Side-chain replacements in a minibinder against an Akkermansia thermonuclease family protein

The site on this thermonuclease family protein poses a problem of mixed chemistry. Its strands present aliphatic side chains next to a loop tryptophan, with lysines, arginines and glutamates close by. A binder has to cover the nonpolar surface while accommodating the charges and backbone polar groups around it.

Target sequence: MRLLLLFLLGMGVTYAETLRGIVINVVDGDTVILLEKGPEGKRTHRVQLKGIDAPEYGQAGGEEAKAYLEKLVWGETVTVQYAGVDQYGRILGLVLCGASRVNDEMVKEGWAWRYKYSTSKKLAAYESEAKAGKKGLWAEPYPISPWEWRDRKRGKEKSGSF

Starting binder, 71 residues: DDDDEIDDFAWFLRRLKRERDRAKERYGPGAGDAPVTVPFDGQDLTYTLAEADAHIEQLEREIERKRRRRQ

Co-folded model of the target and the binder:
């Protein structure tokens, strides 16, 4: 059962919906599959971690980012806070595991970028600190961002190579 | 709760094994790239046969790990 939360105090905006499920698959460094138990049966949800962008499958660092997300959430019951789904039916949300904000941890430990169009000052600060500490992906002097890697791949596909 | 989590994993494992076995029968056990589709009301999950085998092992290890915690 999803619950719509509205704070009536006027102090801020919260997510409209939540769900709770067990992580039955970690797809890559920013995507998981949850199994939710409901009154009419079990449902799967594809959840993307809002505000971050991890290396893609086949990109340098992709397996390591995936493994780090597995370390955080594999086999655990998590809570997801979200506003809706994207055009592909994926939930874009904040993943909470115990006291941990999993989205934040991925950036803090250098296994994901802040998403290109995110305006989060907190994620920007975490990313800067991870770069300064040469954590995870930042141990390489010039890691290629996931969006740059995707752009290079598209350019090669247009030319008929790759 | 560990019992609920074990039940959920076991439920999913049974479904994945069923579809993996059907794929092995259809495509042959050595067809690692063959598709394995686990149907759900919301969204189907698709694996290759090789991925399904690996994930089955991962699920089995996690179920055993959770059972040991429960003792």
């Amino acid at each position: 059962m999803r619950l719509l939360l509205l704070f009536l105090l006027g102090m801020g905006v919260t997510y409209a919906e939540t769900l709770r499920g067990i992580v039955i698959n970690v797809v890559d460094g920013d995507t998981v599959i949850l199994l939710e138990k409901g009154p009419e049966g079990k449902r799967t949800h594809r959840v993307q971690l809002k505000g971050i962008d991890a290396p893609e499958y086949g990109q340098a660092g992709g397996e390591e980012a995936k493994a780090y997300l597995e370390k955080l959430v594999w086999g655990e019951t998590v809570t997801v806070q979200y506003a809706g789904v994207d055009q592909y039916g994926r939930i874009l949300g904040l993943v909470l595991c115990g006291a941990s904000r999993v989205n934040d941890e991925m950036v803090k430990e250098g296994w994901a970028w802040r998403y290109k169009y995110s305006t989060s000052k907190k994620l920007a600060a975490y990313e800067s600190e991870a770069k300064a500490g040469k954590k995870g992906l930042w141990a390489e002097p010039y890691p290629i961002s996931p969006w740059e890697w995707r752009d290079r791949k598209r350019g090669k596909e247009k030319s008929g190579s790759f | 709760d560990d019992d609920d989590e074990i039940d959920d994993f076991a439920w999913f494992l049974r479904r994945l094994k069923r579809e993996r076995d059907r794929a092995k029968e259809r495509y042959g056990p050595g067809a690692g790239d063959a598709p394995v589709t686990v149907p759900f009301d919301g969204q189907d999950l698709t694996y290759t046969l090789a991925e399904a085998d690996a994930h089955i092992e991962q699920l089995e290890r996690e179920i055993e790990r959770k059972r040991r915690r429960r003792q």

All structures and binding changes described here are computed from modelled interfaces, and none is measured. In the starting complex, the binder's first helix lies against target Ile22, Ile24 and Leu35, a loop and strand reach target Thr44 and Ile33, and the second helix covers target Trp74 and Gly75. Each round modifies the baseline, meaning the best design so far, and is compared with it.

Round 1. The Q58F variant is predicted to be an impaired binder. Gln58, in the binder's second helix, rests against target Trp74, whereas phenylalanine leaves the complex without a reliable placement. Aromatic rings can stack with tryptophan, but this position may not suit a rigid, wholly nonpolar group.

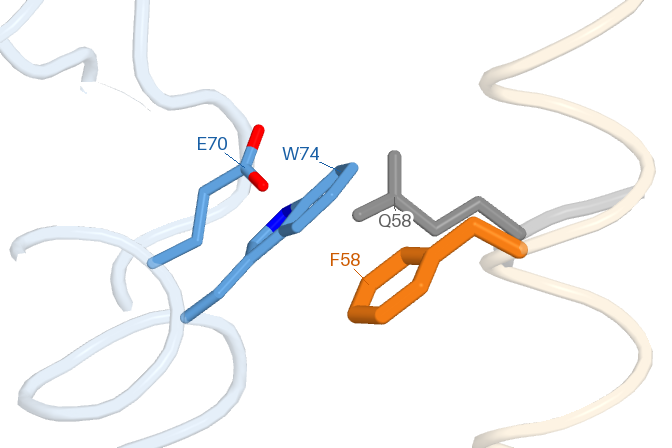
Q58F near target Glu70 and Trp74, with the old side chain in gray, the new one in orange and target residues in blue. These views use one predicted model apiece and draw its polar contacts as dashes; only those that persist from model to model count as bonds in the text.

Round 2. L45F is likely a setback. Leu45, on a binder strand, contacts target Ile33, and no dependable binding geometry emerges with phenylalanine. Both residues are hydrophobic, so the size or shape of the ring is the more plausible difficulty.

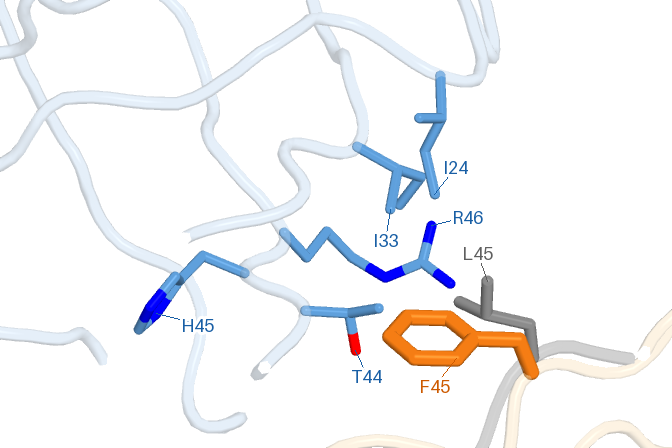
L45F, overlaid on the earlier pose, with target Ile24, Ile33, Thr44, His45 and Arg46.

Round 3. The pair E5T/E62F underperforms the baseline in the prediction. Binder Glu5 touches target Ile22 and hydrogen-bonds to Thr77, while binder Glu62 lies against target Trp74 and Gly75. The variant's placement is uncertain, and the loss cannot be assigned to either replacement alone.

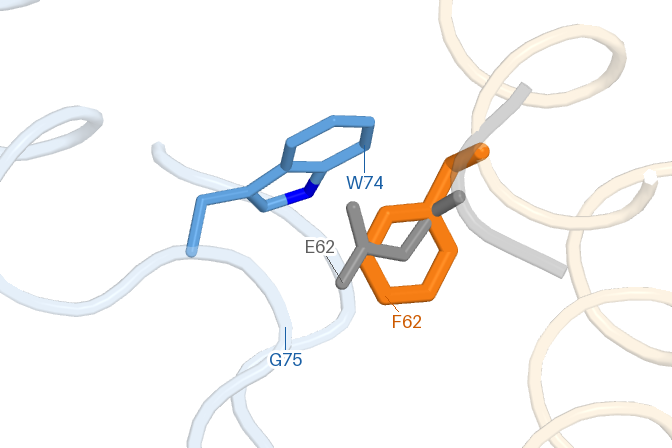
E62F beside target Trp74 and Gly75.

Round 4. With D2L/E62A in place, predicted binding stays about level. Binder position 2 has no persistent target contact as either residue. Ala62 keeps the contact with target Trp74 but gives up Gly75, and binder Glu5 now sits near the like charge of target Glu76. The carboxylate at position 62 seems dispensable, although the two replacements could offset each other. The baseline is unchanged.

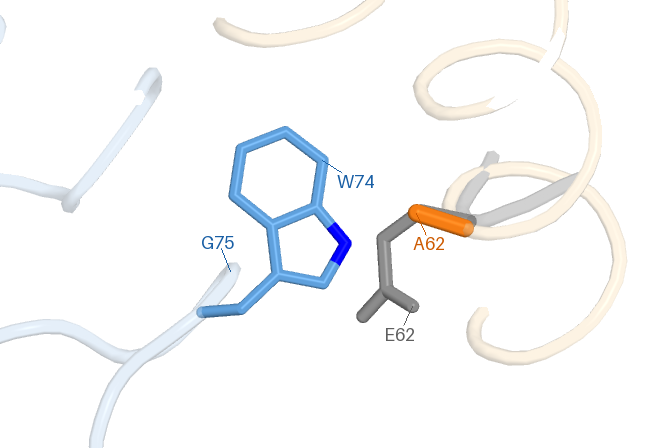
E62A beside target Trp74 and Gly75.

Round 5. Carrying K66E, the modelled complex appears less stable than the baseline. Binder Lys66 hydrogen-bonds to the backbone of target Gly75, and the glutamate variant has no well-defined pose. A carboxylate cannot donate a hydrogen bond to a carbonyl and may also be repelled by the adjacent target Glu76.

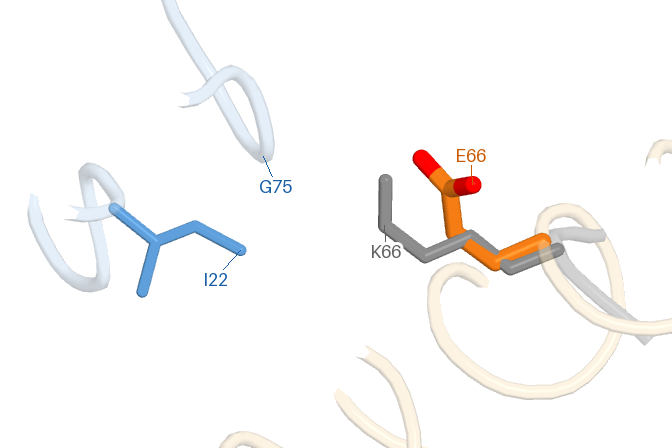
K66E, overlaid on the earlier pose, with target Ile22 and Gly75.

Round 6. The D8L variant is predicted to be an improved binder. Asp8, in the binder's first helix, touches target Leu35 and forms salt bridges with Lys37 and Lys42. Leucine gives up those bridges but lies against all these residues and reaches target Ile22 as well. Covering the aliphatic patch and the lysines' hydrocarbon stems is probably worth more than the charge pairs. Elsewhere, binder Arg65 pairs with target Glu76, and binder Glu5 gains a hydrogen bond to the target Thr77 backbone while approaching Glu76. D8L enters the baseline.

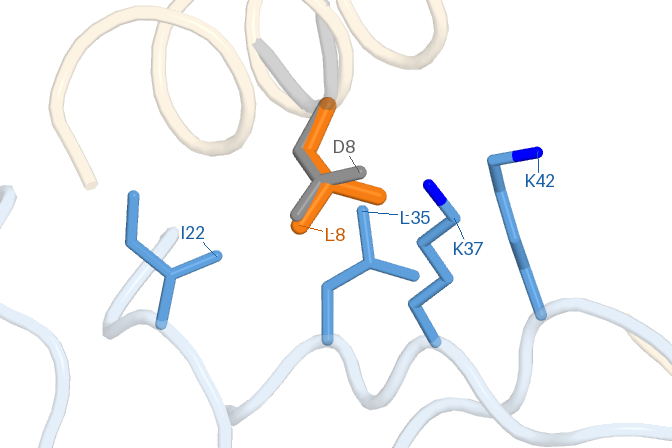
D8L among target Ile22, Leu35, Lys37 and Lys42.

Round 7. Q58R is likely a step backward. Arginine preserves the glutamine's contact with target Trp74 and adds a salt bridge to target Glu70. However, binder Glu5 loses its bond to the target Thr77 backbone and moves away from Glu76, and binder Glu62 leaves target Gly75. The new charge pair may not repay these changes elsewhere.

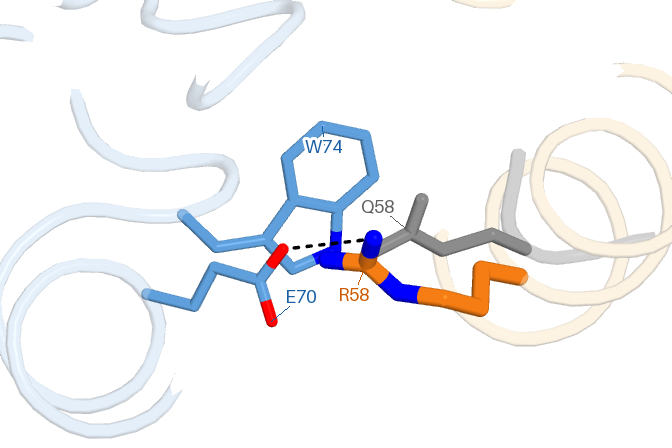
Q58R with target Glu70 and Trp74.

Round 8. E5W is computed to fall short of the baseline. Tryptophan spreads over target Arg20, Gly21, Ile22 and Thr77 but lacks the glutamate's hydrogen bonds to Thr77, and the binder shifts. Binder Phe40, Leu45 and Tyr47 gain contacts with target Ile24, while binder Phe9 loses Ile24 and Trp74, and binder His55 loses its bond to the Ile24 backbone. The large ring apparently gains local coverage at the expense of the overall fit.

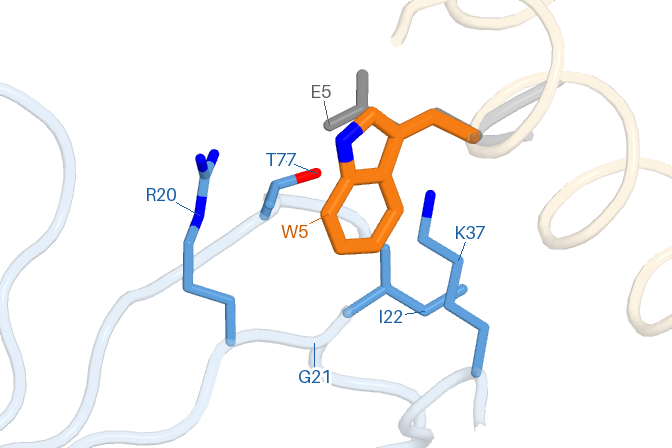
E5W, with the old binder overlaid on the new pose, near target Arg20, Gly21, Ile22, Lys37 and Thr77.

Round 9. With F12W in place, predicted binding falls sharply. Binder Phe12 sits against target Ile24, and the tryptophan variant cannot be placed with confidence. The size of the loss suggests a snug nonpolar site with little room for an indole.

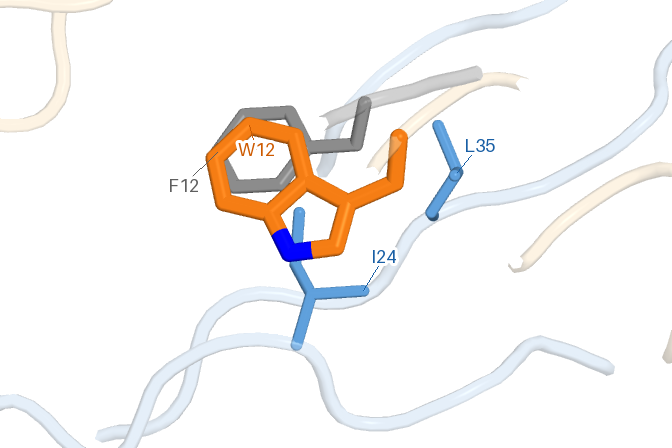
F12W beside target Ile24 and Leu35.

Round 10. Carrying E62P, the complex is modelled as less stable than the baseline. Proline holds neither of the glutamate's contacts, target Trp74 and Gly75, and the pose moves. Binder Glu5 leaves target Ile22 and the Thr77 backbone for a salt bridge with Arg20, while binder Asp4 pairs with target Lys37 and binder Phe40 reaches target Ile24. Since alanine was tolerated here in round 4, proline's distortion of the helix is the likelier cause than removal of the charge.

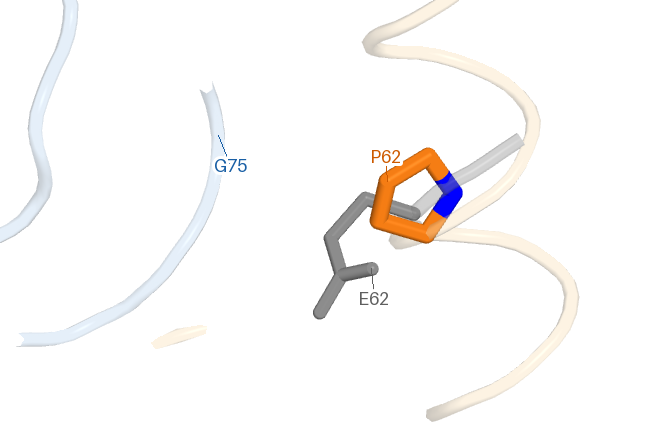
E62P, with the old binder overlaid on the new pose, near target Gly75.

Round 11. The D4E variant is predicted to be a roughly equivalent binder. Both acids make only glancing contact with target Lys37, so the extra methylene seems to offer little at this edge of the interface. The baseline keeps Asp4.

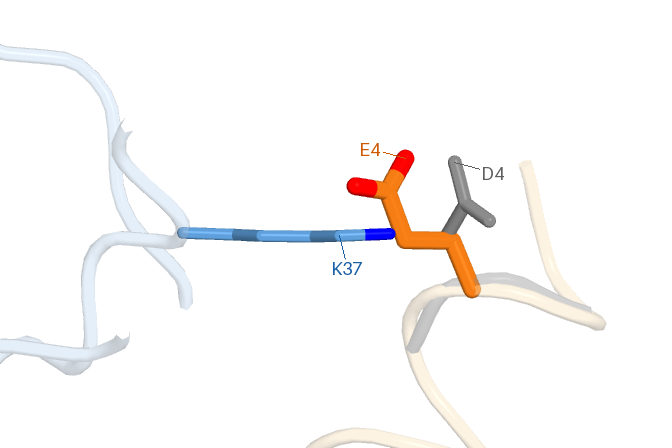
D4E near target Lys37.

Round 12. Y47I is likely a wash. Either side chain on this binder strand merely grazes target Asn25. Binder Asp4 gains a salt bridge to target Lys37 and binder Phe40 gains target Ile24 and Leu35, while binder Glu5 loses target Ile22 and the Thr77 backbone. These changes may cancel, and the baseline keeps Tyr47.

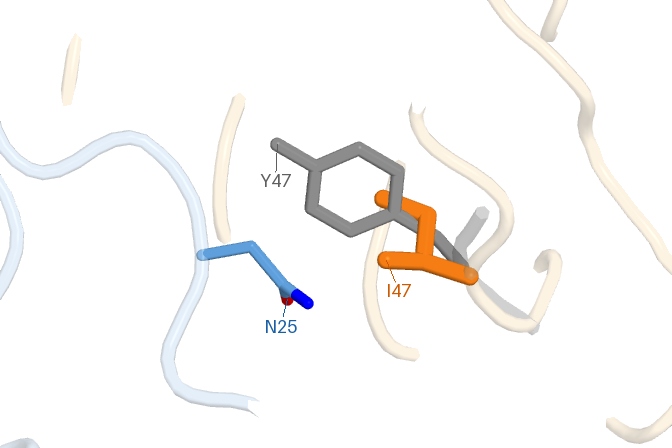
Y47I, with the old binder overlaid on the new pose, near target Asn25.

Round 13. K66V underperforms the baseline by a wide computed margin. Binder Lys66 lies against target Gly75 and bonds to its backbone, whereas valine yields no trustworthy pose. Valine is short, has no side-chain donor and is poorly suited to helices. Together with round 5, this suggests that the lysine's reach and amino group matter.

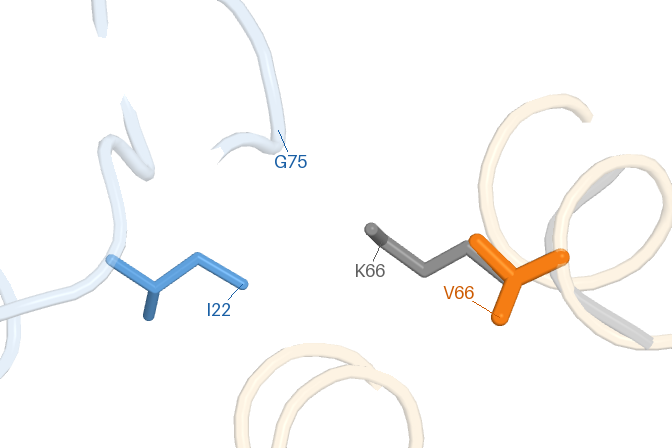
K66V, overlaid on the earlier pose, with target Ile22 and Gly75.

Round 14. With E5D/L45M in place, predicted binding falls. Binder Asp5 retains target Ile22 and a hydrogen bond to Thr77, but loses the glutamate's bond to the Thr77 backbone and its proximity to Glu76. Binder Met45 adds target Ile24 to the leucine's Ile33 contact, and binder Arg69 loses a salt bridge with target Glu76. The shorter acid could be responsible, but the replacements are not tested separately.

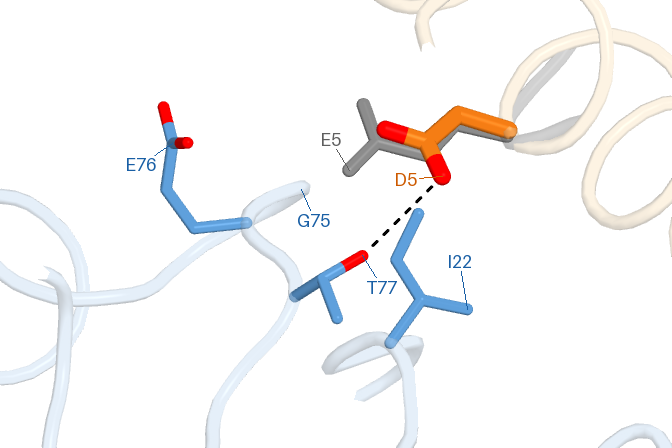
E5D with target Ile22, Gly75, Glu76 and Thr77.

Round 15. Carrying H55M, the modelled complex appears less stable than the baseline. His55, in the binder's second helix, hydrogen-bonds to the target Ile24 backbone and touches Asn25 and Trp74. Methionine leaves the binding geometry unresolved. One possibility is that it occupies space beside a polar backbone group without being able to pair with it.

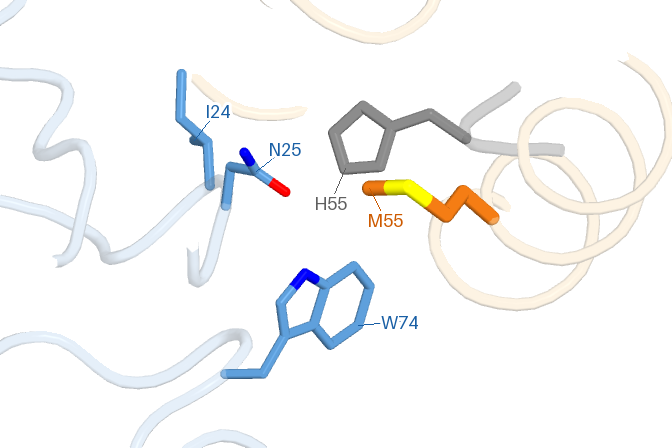
H55M among target Ile24, Asn25 and Trp74.

Round 16. The F40M/Q58R variant is predicted to be a stronger binder. Binder Met40 touches target Thr44 and binder Arg58 touches target Trp74, as their predecessors did. The larger change is next door, where binder Asp41 gains a salt bridge with target Arg43 and a backbone-to-backbone hydrogen bond with Thr44. Binder Asp4 also pairs with target Lys37, while the binder-to-target contacts His55–Asn25, Glu62–Gly75 and Arg65–Glu76 lapse. Q58R alone lost ground on this same baseline, so Met40 helps when Arg58 is present, perhaps by letting the loop settle against the target strand. F40M alone is untested, and both replacements enter the baseline.

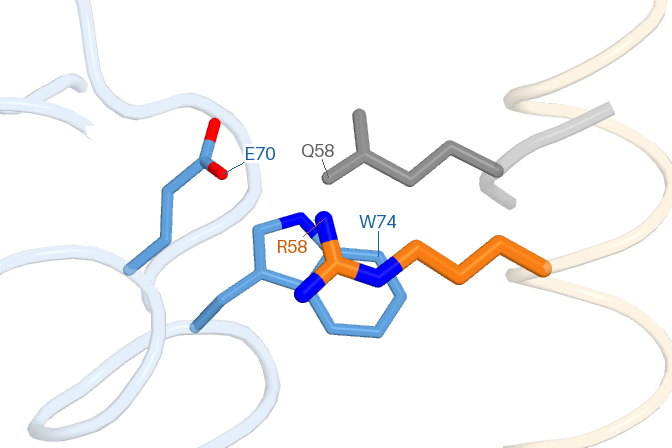
Q58R, from the F40M/Q58R variant, with target Glu70 and Trp74.

Round 17. F9L is likely an improvement. Binder Phe9 touches target Ile22, Ile24, Trp74 and Gly75, whereas leucine keeps only Ile22. Binder Arg65 regains its salt bridge with target Glu76, and binder Asp4 loses its own with target Lys37. The contacts do not readily explain the gain, although the smaller side chain may relieve crowding. F9L is carried forward.

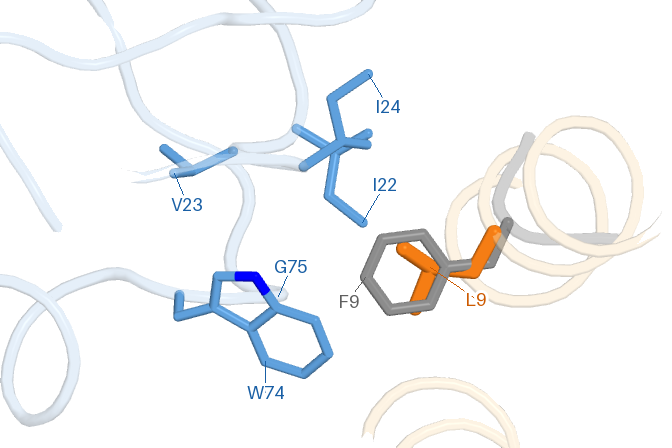
F9L near target Ile22, Val23, Ile24, Trp74 and Gly75.

Round 18. K66R trails the baseline in the prediction. Arginine keeps the bond to the target Gly75 backbone but lacks the salt bridge that Lys66 now makes with target Glu76. Binder Phe12 gains target Leu35, but binder Leu8 loses target Ile22 and binder Glu5 loses the target Thr77 backbone. Positive charge alone appears insufficient, and lysine's compact tip may fit better.

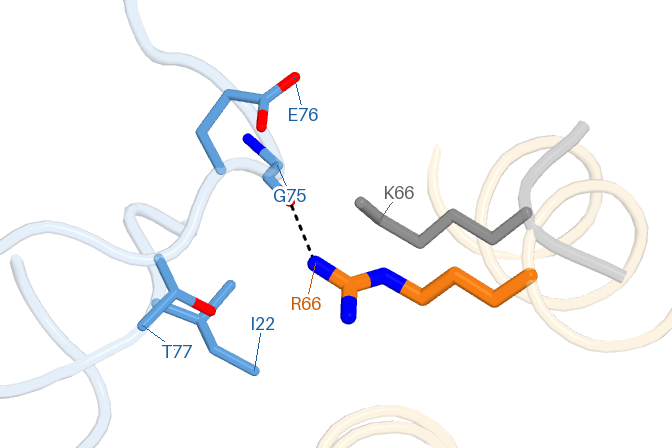
K66R with target Ile22, Gly75, Glu76 and Thr77.

Round 19. With H55A in place, predicted binding rises. Alanine gives up the histidine's bond to the target Ile24 backbone and its contact with Trp74, and has no lasting target contact of its own. Binder Gln43 gains target Ile33, and binder Asp4 pairs with target Lys37 again. The histidine's bond is thus dispensable here. A small, helix-favoring residue may let neighboring segments settle in a way that methionine does not, although methionine was tested on an earlier baseline. H55A is retained.

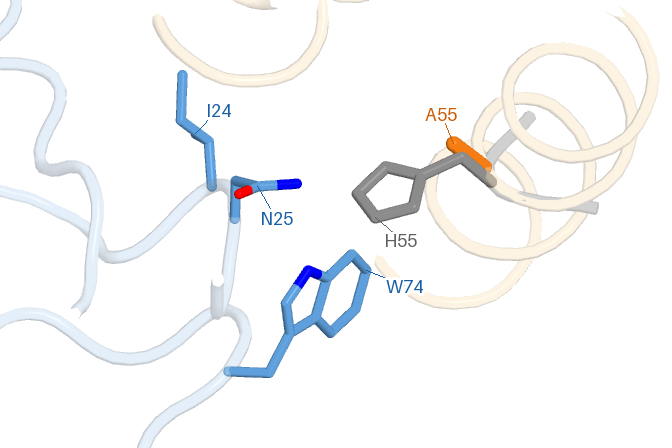
H55A near target Ile24, Asn25 and Trp74.

The best design overall carries D8L/F9L/F40M/H55A/Q58R. It is predicted to bind far better than the starting design, and its interface is modelled with confidence.

Final binder: DDDDEIDLLAWFLRRLKRERDRAKERYGPGAGDAPVTVPMDGQDLTYTLAEADAAIERLEREIERKRRRRQ

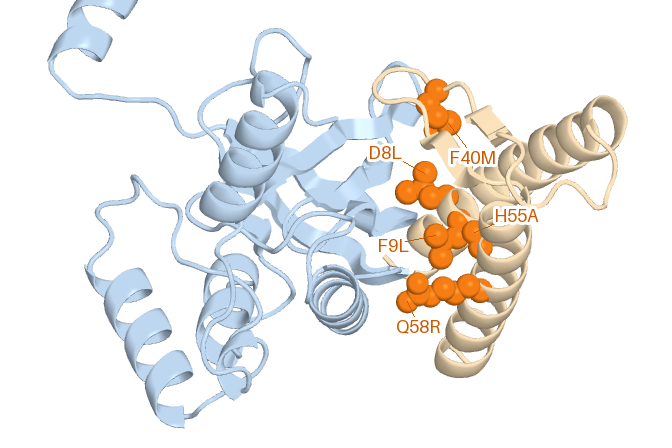
The final complex, with the target in pale blue, the binder in pale orange and side chains that differ from the start as orange spheres.

For this target, the predictions favor moderately sized nonpolar side chains over the aliphatic patch. Binder Leu8 covers target Ile22, Leu35 and the adjacent lysines, Leu9 meets Ile22, Phe12 meets Ile24, and Leu45 spans Ile24 to Ile33. Binder Trp11 and Leu59, never varied, cover target Leu35 and Trp74, respectively. In the binder loop, methionine is favored at position 40 alongside Arg58, with Asp41 and Gln43 bonding backbone to backbone with target Thr44. Arg58 touches target Trp74 and pairs with Glu70 in the final model, but shows no benefit on its own.

Among polar positions, the predictions favor lysine at binder position 66 for the target Gly75 backbone and, less conclusively, glutamate at position 5 for target Thr77. Position 55 does best with alanine, while positions 2, 4 and 47 appear tolerant of the replacements tried. The predictions disfavor larger aromatic residues at positions 5, 12, 45 and 58, methionine at 55 and proline at 62. An added salt bridge or a broader contact does not by itself signal better predicted binding, and its effect on the rest of the interface needs to be weighed.